# Nanobody substitutions against ribosomal protein bS16

The target was small ribosomal subunit protein bS16 from an unclassified member of candidate division Zixibacteria.

Target sequence: MPVTIRLRRMGANKRAFYRFAVADSRMPRDGRFIEFIGHYHPIYQPAQVELKEDKVFGWLKKGAQMSGTVESIFRNIGLLRKWEALKKGEDVSSLTIAKQLPERARKKRRKAKDKTVAEVKPEAEAKT

Starting nanobody (VHH) sequence: EVQLVESGGGLVQPGGSLRLSCAASGFSISYFEMSWVRQAPGKGLEWVSYIDQLLDEINYADSVKGRFTISRDNSKNTLYLQMNSLRAEDTASYYCARSFGIGSGPDVWGQGTLVTVSS

The two are predicted to dock like this:
């Protein structure tokens, strides 16, 4: 049975937040899902993530799939690294899962010229 | 270092009860399938029971259903086997084993504790 961990939008329009939900892919979109395993609050800076860690690992052990967004979040907070270590039988006692996404580095203004001074003409500031 | 140490075996009369313990160190039992496996004198290994906390699964061999109860205490990192209504055929060395689960075989074993059921 295909089971997927996905985000489900909750809350009012101004302050939307998400829950991590486990669902059978064949169940109606607005119907029941199997269970809720965490929260995601992207409005905060940095974005906040709360997970029931043991439930997440249980579903992954059963072969649950992840939506692309869920996989990205789980990777960025270190959950997938801990999961792979568990599967290998490695000591995970020092592996903690972050409760917030790392802030992305802002794009620096391009001081173009820093790439190389060999260019004959200075680069106009580049683009994005 | 990963280790499993069983205790609580001994001599008991038929119909009696014993509780076995398996103390784990070097890992958390909450992440693994934890099993009891027994070996009667001169016989092969026989799976008895397992618990997998991540999968919320408990299971028993037919020969022990209704008489044996597997449990764990995460705060003590200890697995238990409560054995009631013991019979002579339950006489064996009892081993605690860890595996990842989902068809994986055990990768860590204890040294065993002897249970003898005799009049």
């Amino acid at each position: 049975m295909p089971v997927t961990i996905r985000l489900r939008r909750m809350g009012a329009n101004k302050r939307a937040f998400y829950r991590f939900a486990v669902a059978d892919s064949r169940m109606p979109r607005d119907g029941r899902f199997i269970e809720f395993i965490g929260h995601y609050h992207p409005i905060y800076q940095p974005a906040q993530v709360e997970l029931k860690e043991d439930k997440v690992f249980g579903w992954l052990k059963k072969g649950a799939q992840m939506s692309g967004t869920v996989e990205s979040i789980f990777r960025n907070i270190g959950l997938l690294r801990k999961w792979e270590a568990l599967k290998k039988g490695e000591d995970v006692s020092s592996l903690t899962i972050a409760k917030q996404l790392p802030e992305r580095a802002r794009k620096k203004r391009r001081k173009a010229k820093d790439k190389t001074v060999a260019e004959v003409k200075p680069e106009a500031e580049a683009k994005t | 270092e990963v280790q499993l140490v069983e205790s609580g075996g001994g001599l008991v009369q038929p119909g009696g009860s014993l509780r076995l313990s398996c103390a784990a160190s070097g890992f958390s039992i909450s992440y693994f399938e934890m099993s009891w496996v027994r070996q009667a004198p001169g016989k092969g290994l026989e799976w008895v029971s397992y618990i997998d906390q991540l999968l919320d699964e408990i299971n028993y061999a037919d020969s022990v259903k209704g008489r044996f109860t597997i449990s764990r205490d995460n705060s003590k990192n200890t697995l238990y086997l409560q054995m009631n209504s013991l019979r002579a055929e339950d006489t064996a060395s009892y081993y605690c084993a860890r595996s990842f689960g989902i068809g994986s075989g055990p990768d860590v074993w204890g040294q065993g504790t002897l249970v003898t059921v005799s009049s």

The site comprised helical target residues from Glu53 to Lys62 and from Lys82 to Lys87, plus the loop that follows. At the start, binder Tyr31 in CDR1 hydrogen-bonded to target Glu53 and Lys82, while CDR2 and CDR3 converged on target Lys61. Numbering is sequential along each chain, not by an antibody scheme. All structures and outcomes were computed, and none was measured.

## S30H and D56E

Neither binder Ser30 in CDR1 nor Asp56 in CDR2 had a steady target contact. The mutant was predicted to gain affinity and became the current lead. His30 hydrogen-bonded to target Asp54, and Glu56 formed a salt bridge with target Lys55, so either longer side chain may have helped by reaching a polar partner. Binder Tyr31 also gained a backbone hydrogen bond to target Lys61, which Ile102 stopped touching.

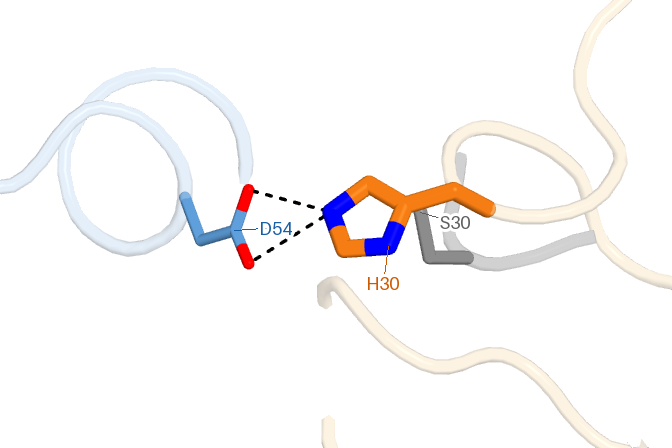
S30H near target Asp54, with the old side chain gray, the new one orange and target residues blue. These views use one predicted model apiece and draw its polar contacts as dashes; the description keeps to bonds found in a majority of the models.

## Y31N and L55Y

Binder Tyr31 lay against target Phe57, Leu86 and Val92 and hydrogen-bonded to Lys61 and Lys82; binder Leu55 rested on target Lys61 and Lys62. Built from the current lead, this mutant was modelled as much the weaker binder, and it could not be placed reliably. Losing a ring from the hydrophobic patch or adding bulk at position 55 could each have been responsible.

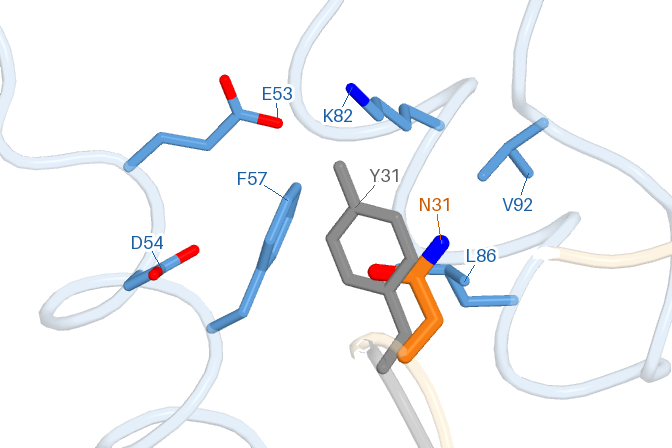
Y31N overlaid on the earlier pose, with target Phe57, Lys82, Leu86 and Val92.

## L54Y and E56D

In CDR2, Leu54 contacted target Asp54, Phe57 and Lys61, and Glu56 paired with target Lys55. Relative to the current lead, the substitutions made a far poorer predicted binder with an uncertain pose. The starting design had accommodated Asp56, which suggests that the bulky Tyr54 was the greater problem.

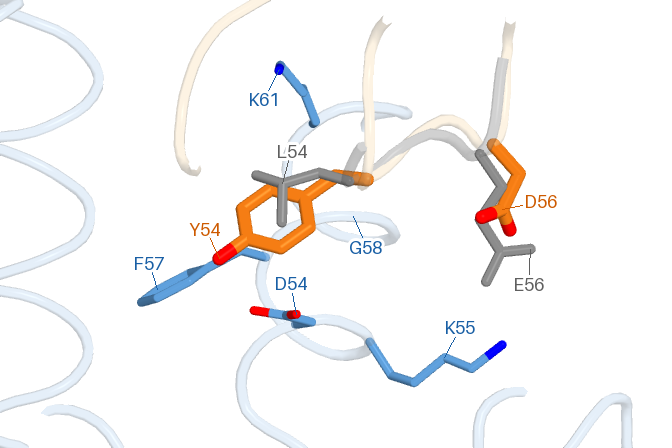
L54Y and E56D overlaid on the earlier pose, with target Asp54, Lys55, Phe57 and Lys61.

## F27H and D52Y

Binder Phe27 in CDR1 only grazed target Asp91, whereas Asp52 in CDR2 formed a salt bridge with target Lys61. The mutant was expected to lose much of its affinity, and no dependable complex emerged. Removing the charge opposite Lys61 seemed the likelier cause, although His27 was not tested separately.

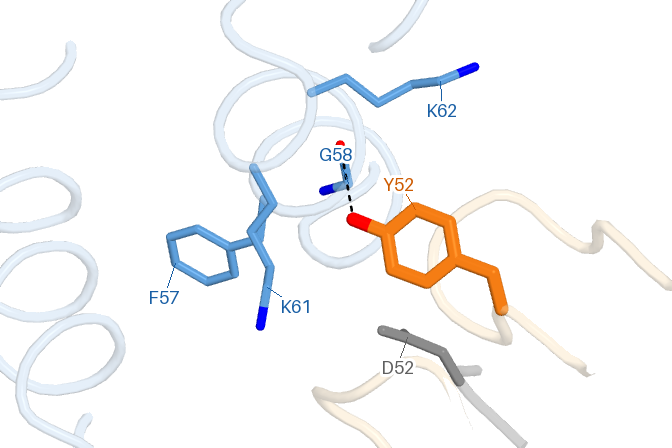
D52Y near target Phe57, Gly58, Lys61 and Lys62.

## G101L and G105P

Neither of these CDR3 glycines held a steady contact with the target. The mutant came out as the stronger predicted binder and replaced the current lead. Leu101 and Pro105 made no steady contacts either, and binder Tyr31 lost its backbone bond to target Lys61. The contacts did not explain the gain, though replacing glycines may have stiffened the loop.

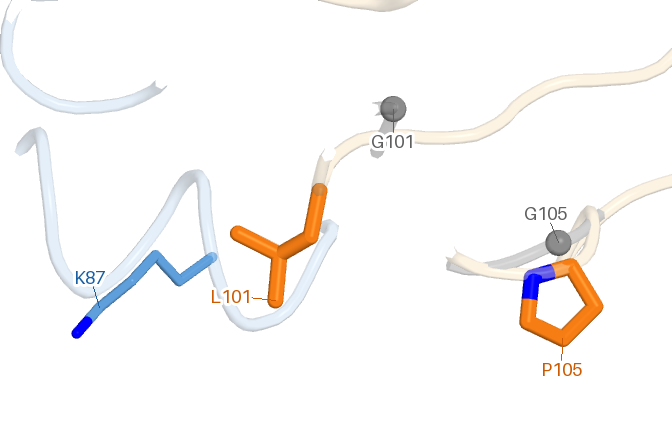
G101L and G105P with target Lys87.

## R98K and F100L

In CDR3, Arg98 hydrogen-bonded to the backbone of target Gly89. Binder Phe100 lay among target Lys61, Trp83, Leu86 and Lys87, with a backbone hydrogen bond to Lys61. The substitutions yielded a poorer binder than the current lead in the prediction. Both new residues lacked steady contacts, and binder Leu54 lost touch with target Lys61. Binder Leu101 took over Trp83, Leu86 and Lys87, apparently without making up for the losses.

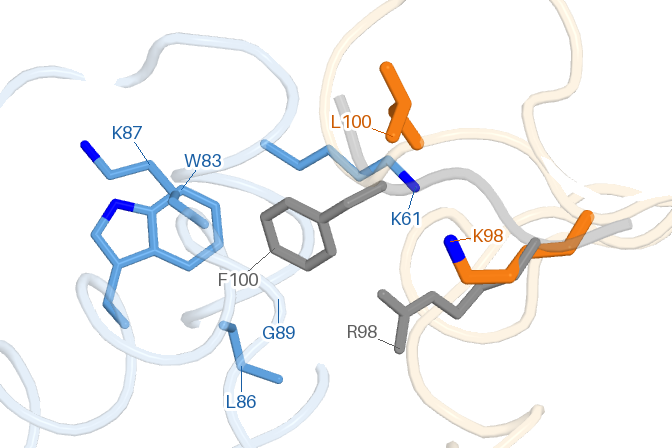
R98K and F100L with target Lys61, Trp83, Leu86, Lys87 and Gly89.

## Y31D and L54E

Binder Tyr31 touched target Phe57, Leu86 and Val92 and hydrogen-bonded to Lys82; binder Leu54 met target Asp54, Phe57 and Lys61. Predicted affinity fell sharply, and the pose was unresolved. Both substitutions put carboxylates where hydrophobic surfaces had met, which is probably costly, and Glu54 may also have been repelled by target Asp54.

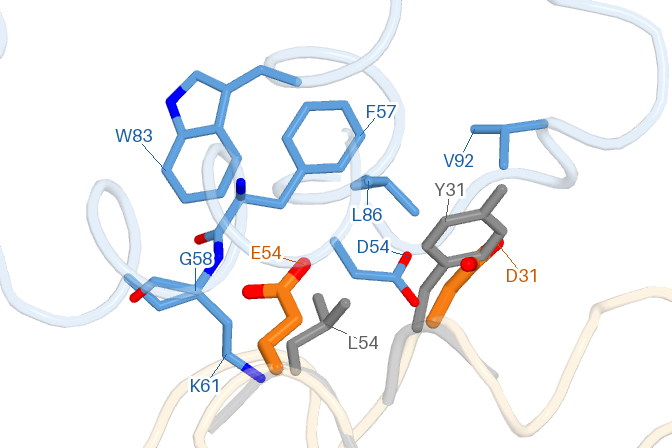
Y31D and L54E overlaid on the earlier pose, with target Asp54, Phe57, Lys61 and Leu86.

## F32Y and G103R

Binder Phe32 in CDR1 sat against target Leu86 and Gly89, while Gly103 in CDR3 had no steady partner. This mutant was computed to bind more strongly and became the current lead. Tyr32 kept the ring contacts and added a hydrogen bond to the backbone of Leu86, a plausible but unisolated source of the gain. Arg103 found no steady partner. Target Lys61 regained its backbone bond with binder Tyr31 and picked up a contact with Leu101.

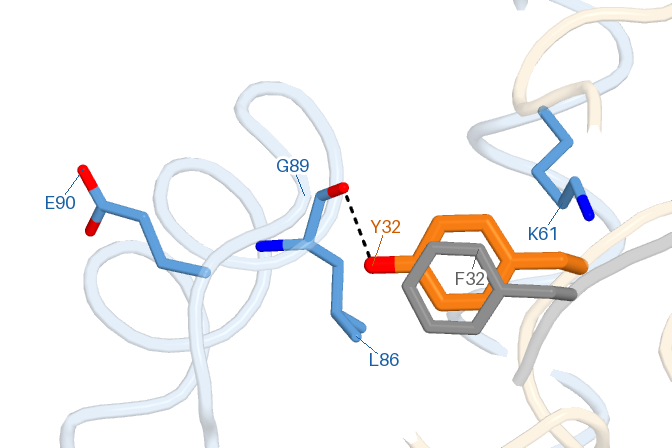
F32Y with target Lys61, Leu86, Gly89 and Glu90.

## D52Y and F100M

Binder Asp52 and Phe100 both engaged target Lys61, and Phe100 also covered Trp83, Leu86 and Lys87. Against the current lead, the pair made a far poorer predicted binder with no trustworthy placement. Giving up both the counter-charge and the aromatic ring probably undermined the center of the interface.

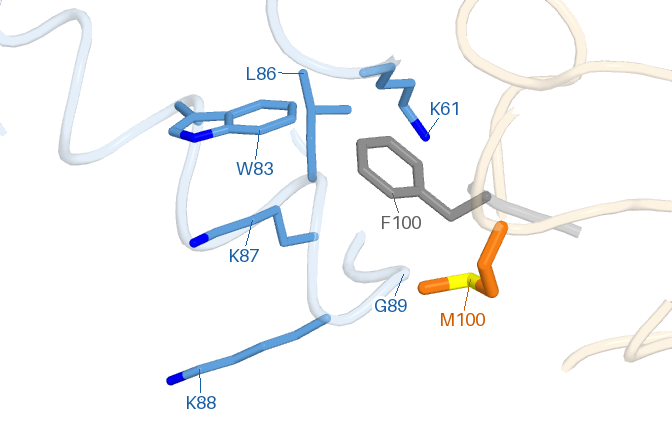
F100M with target Lys61, Trp83, Leu86 and Lys87.

## H30Y

Binder His30 touched and hydrogen-bonded to target Asp54. The mutant was predicted to lose affinity. Tyr30 kept both interactions, but binder Tyr31 lost contact with target Val92, and the salt bridge from binder Glu56 to target Lys55 disappeared. The larger ring may have reached Asp54 only by displacing its neighbors.

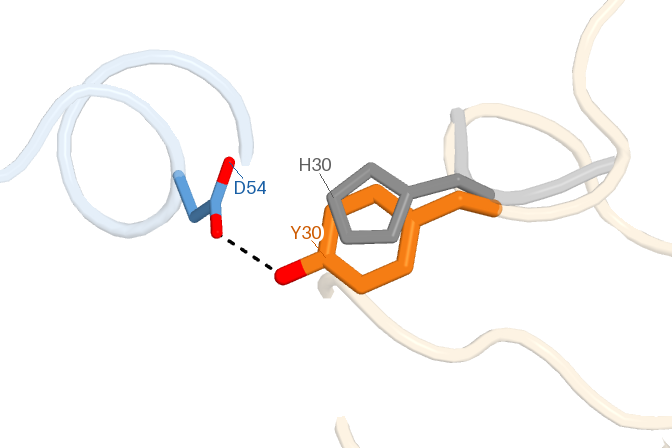
H30Y beside target Asp54.

## E33D and D52Y

Binder Glu33 in CDR1 brushed target Lys61, the salt-bridge partner of binder Asp52. Made from the current lead, this mutant was modelled as a much weaker binder, and its position was uncertain. Tyr52 had now accompanied a large drop alongside each of three different substitutions, strengthening the inference that Asp52 mattered.

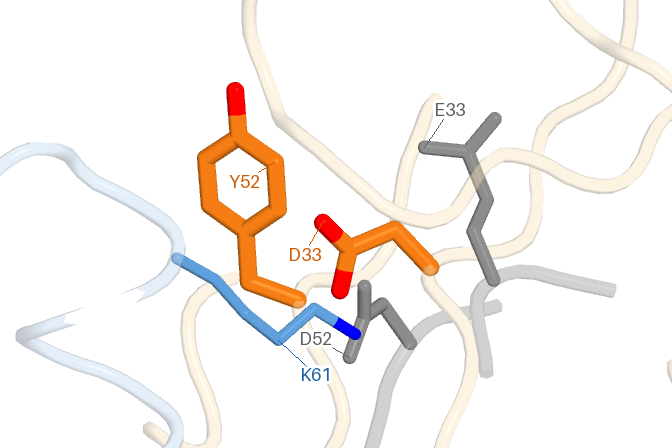
E33D and D52Y near target Lys61.

## L54S and L101V

Binder Leu54 contacted target Asp54 and Lys61, and binder Leu101 also leaned on Lys61. The substitutions gave a far poorer predicted binder than the current lead, without a credible pose. Both shortened side chains that met this lysine, perhaps leaving its hydrocarbon stem uncovered.

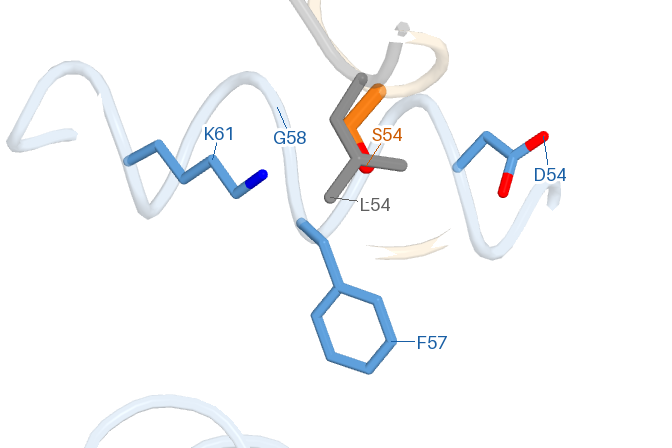
L54S with target Asp54, Phe57, Gly58 and Lys61.

## L55T

Binder Leu55 rested against target Gly58 and Lys62. The mutant was expected to gain affinity and was adopted as the current lead. Thr55 kept those contacts and also reached target Lys61, while binder Tyr32 lost contact with target Gly89. A compact, partly polar side chain may have fitted better between the lysines.

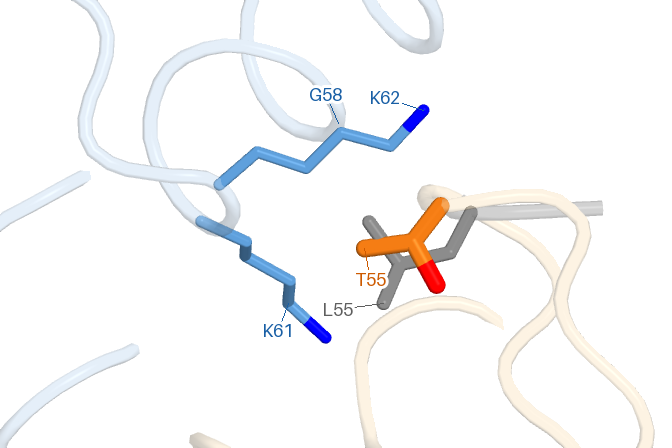
L55T with target Gly58, Lys61 and Lys62.

## H30K and F100L

Binder His30 hydrogen-bonded to target Asp54, and Phe100 occupied the patch around target Trp83. The mutant was the weaker binder in the model, and its pose shifted. Lys30 formed a salt bridge with Asp54, but Leu100 left the patch for target Lys88. Binder Leu101 lost target Lys61, while Tyr32 regained target Gly89. The new charge pair apparently could not offset the lost packing.

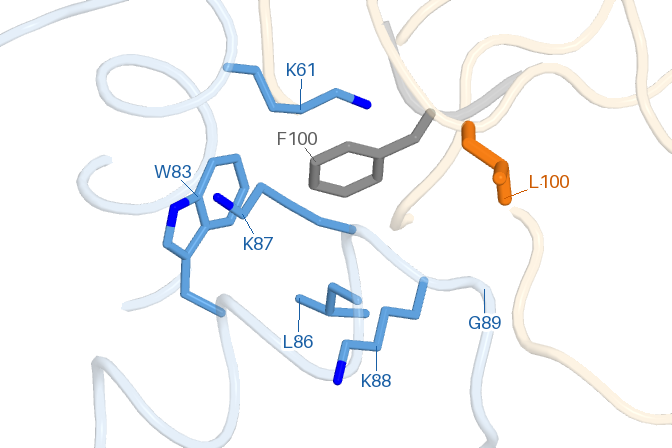
F100L with target Lys61, Trp83, Leu86, Lys87 and Lys88.

## E33L and Q53A

Binder Glu33 had only a glancing contact with target Lys61, and Gln53 in CDR2 had no steady one. Together, the substitutions made a better predicted binder, which became the current lead. Leu33 remained marginal and Ala53 gained no partner, so the contacts left the improvement unexplained.

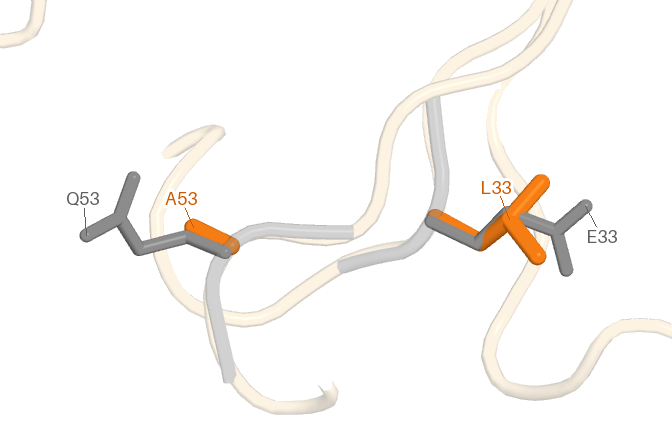
E33L and Q53A, with no target residue close enough to be drawn.

## D52E and L54I

Binder Asp52 paired with target Lys61, and Leu54 lay against target Asp54 and Lys61. The mutant was predicted to suffer a large loss of affinity, and it could not be positioned with confidence. Charge and hydrophobicity were preserved, so side-chain length or branching probably mattered at one or both positions.

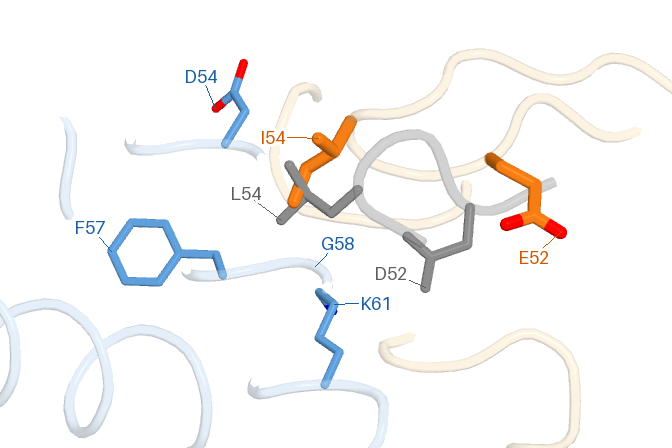
D52E and L54I with target Asp54, Phe57, Gly58 and Lys61.

## Y32N

Binder Tyr32 touched target Leu86 and hydrogen-bonded to its backbone. The mutant was computed to be weaker than the current lead. Asn32 lost Leu86 and only skimmed target Lys61. Binder Tyr31 also lost target Lys82, although Arg98 regained its bond to the backbone of target Gly89. The ring probably supplied both reach and support for its neighbor.

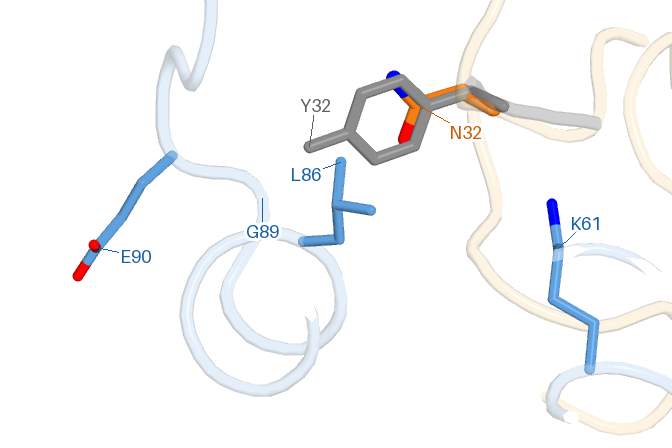
Y32N with target Lys61, Leu86, Gly89 and Glu90.

## F100L and L101N

Binder Phe100 spanned target Lys61, Trp83, Leu86 and Lys87, with Leu101 also against Lys61. Relative to the current lead, this was a far poorer predicted binder, and the pose moved. Leu100 kept the backbone bond to Lys61 and contact with Lys87 but lost Trp83 and Leu86; Asn101 scarcely reached Lys61. Reduced hydrophobic coverage was the likely cause.

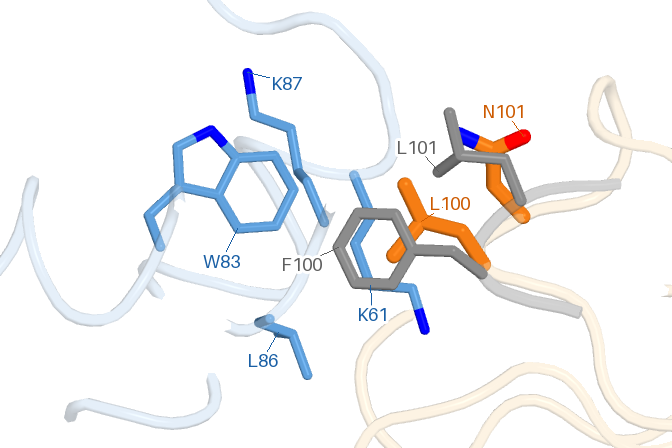
F100L and L101N with target Lys61, Trp83, Leu86 and Lys87.

## The final design and what the target wants

The best design carried S30H, F32Y, E33L, Q53A, L55T, D56E, G101L, G103R and G105P. It was predicted to bind far better than the starting nanobody, with a confidently modelled interface.

Final sequence: EVQLVESGGGLVQPGGSLRLSCAASGFSIHYYLMSWVRQAPGKGLEWVSYIDALTEEINYADSVKGRFTISRDNSKNTLYLQMNSLRAEDTASYYCARSFLIRSPPDVWGQGTLVTVSS

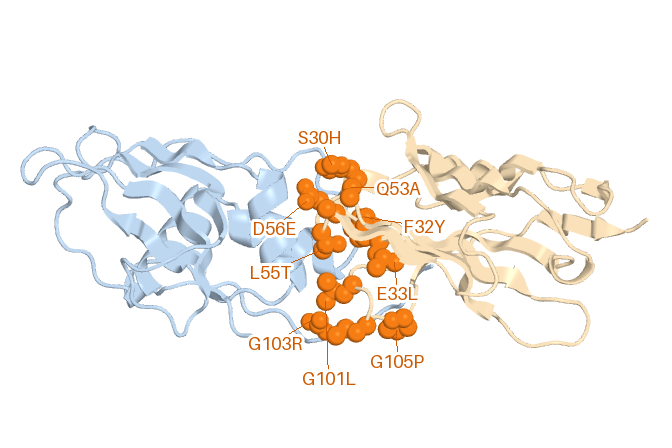
The final complex, with the target pale blue, the binder pale orange and side chains that differ from the start as orange spheres.

The predictions favored surrounding target Lys61 with a short acid at binder position 52, leucines at 54 and 101, a compact threonine at 55, and backbone hydrogen bonds from 31 and 100. They also favored aromatic rings around target Leu86: binder Tyr31 toward Phe57 and Lys82, Tyr32 toward the Leu86 backbone, and Phe100 toward Trp83 and Lys87. At the polar edge, binder His30 and Glu56 suited target Asp54 and Lys55.

The substitutions to avoid, on these predictions, were tyrosine at binder position 30, asparagine at 32, and any replacement tried for Tyr31, Asp52, Leu54 or Phe100. Those four were only ever changed alongside another residue, so their individual importance remained an inference.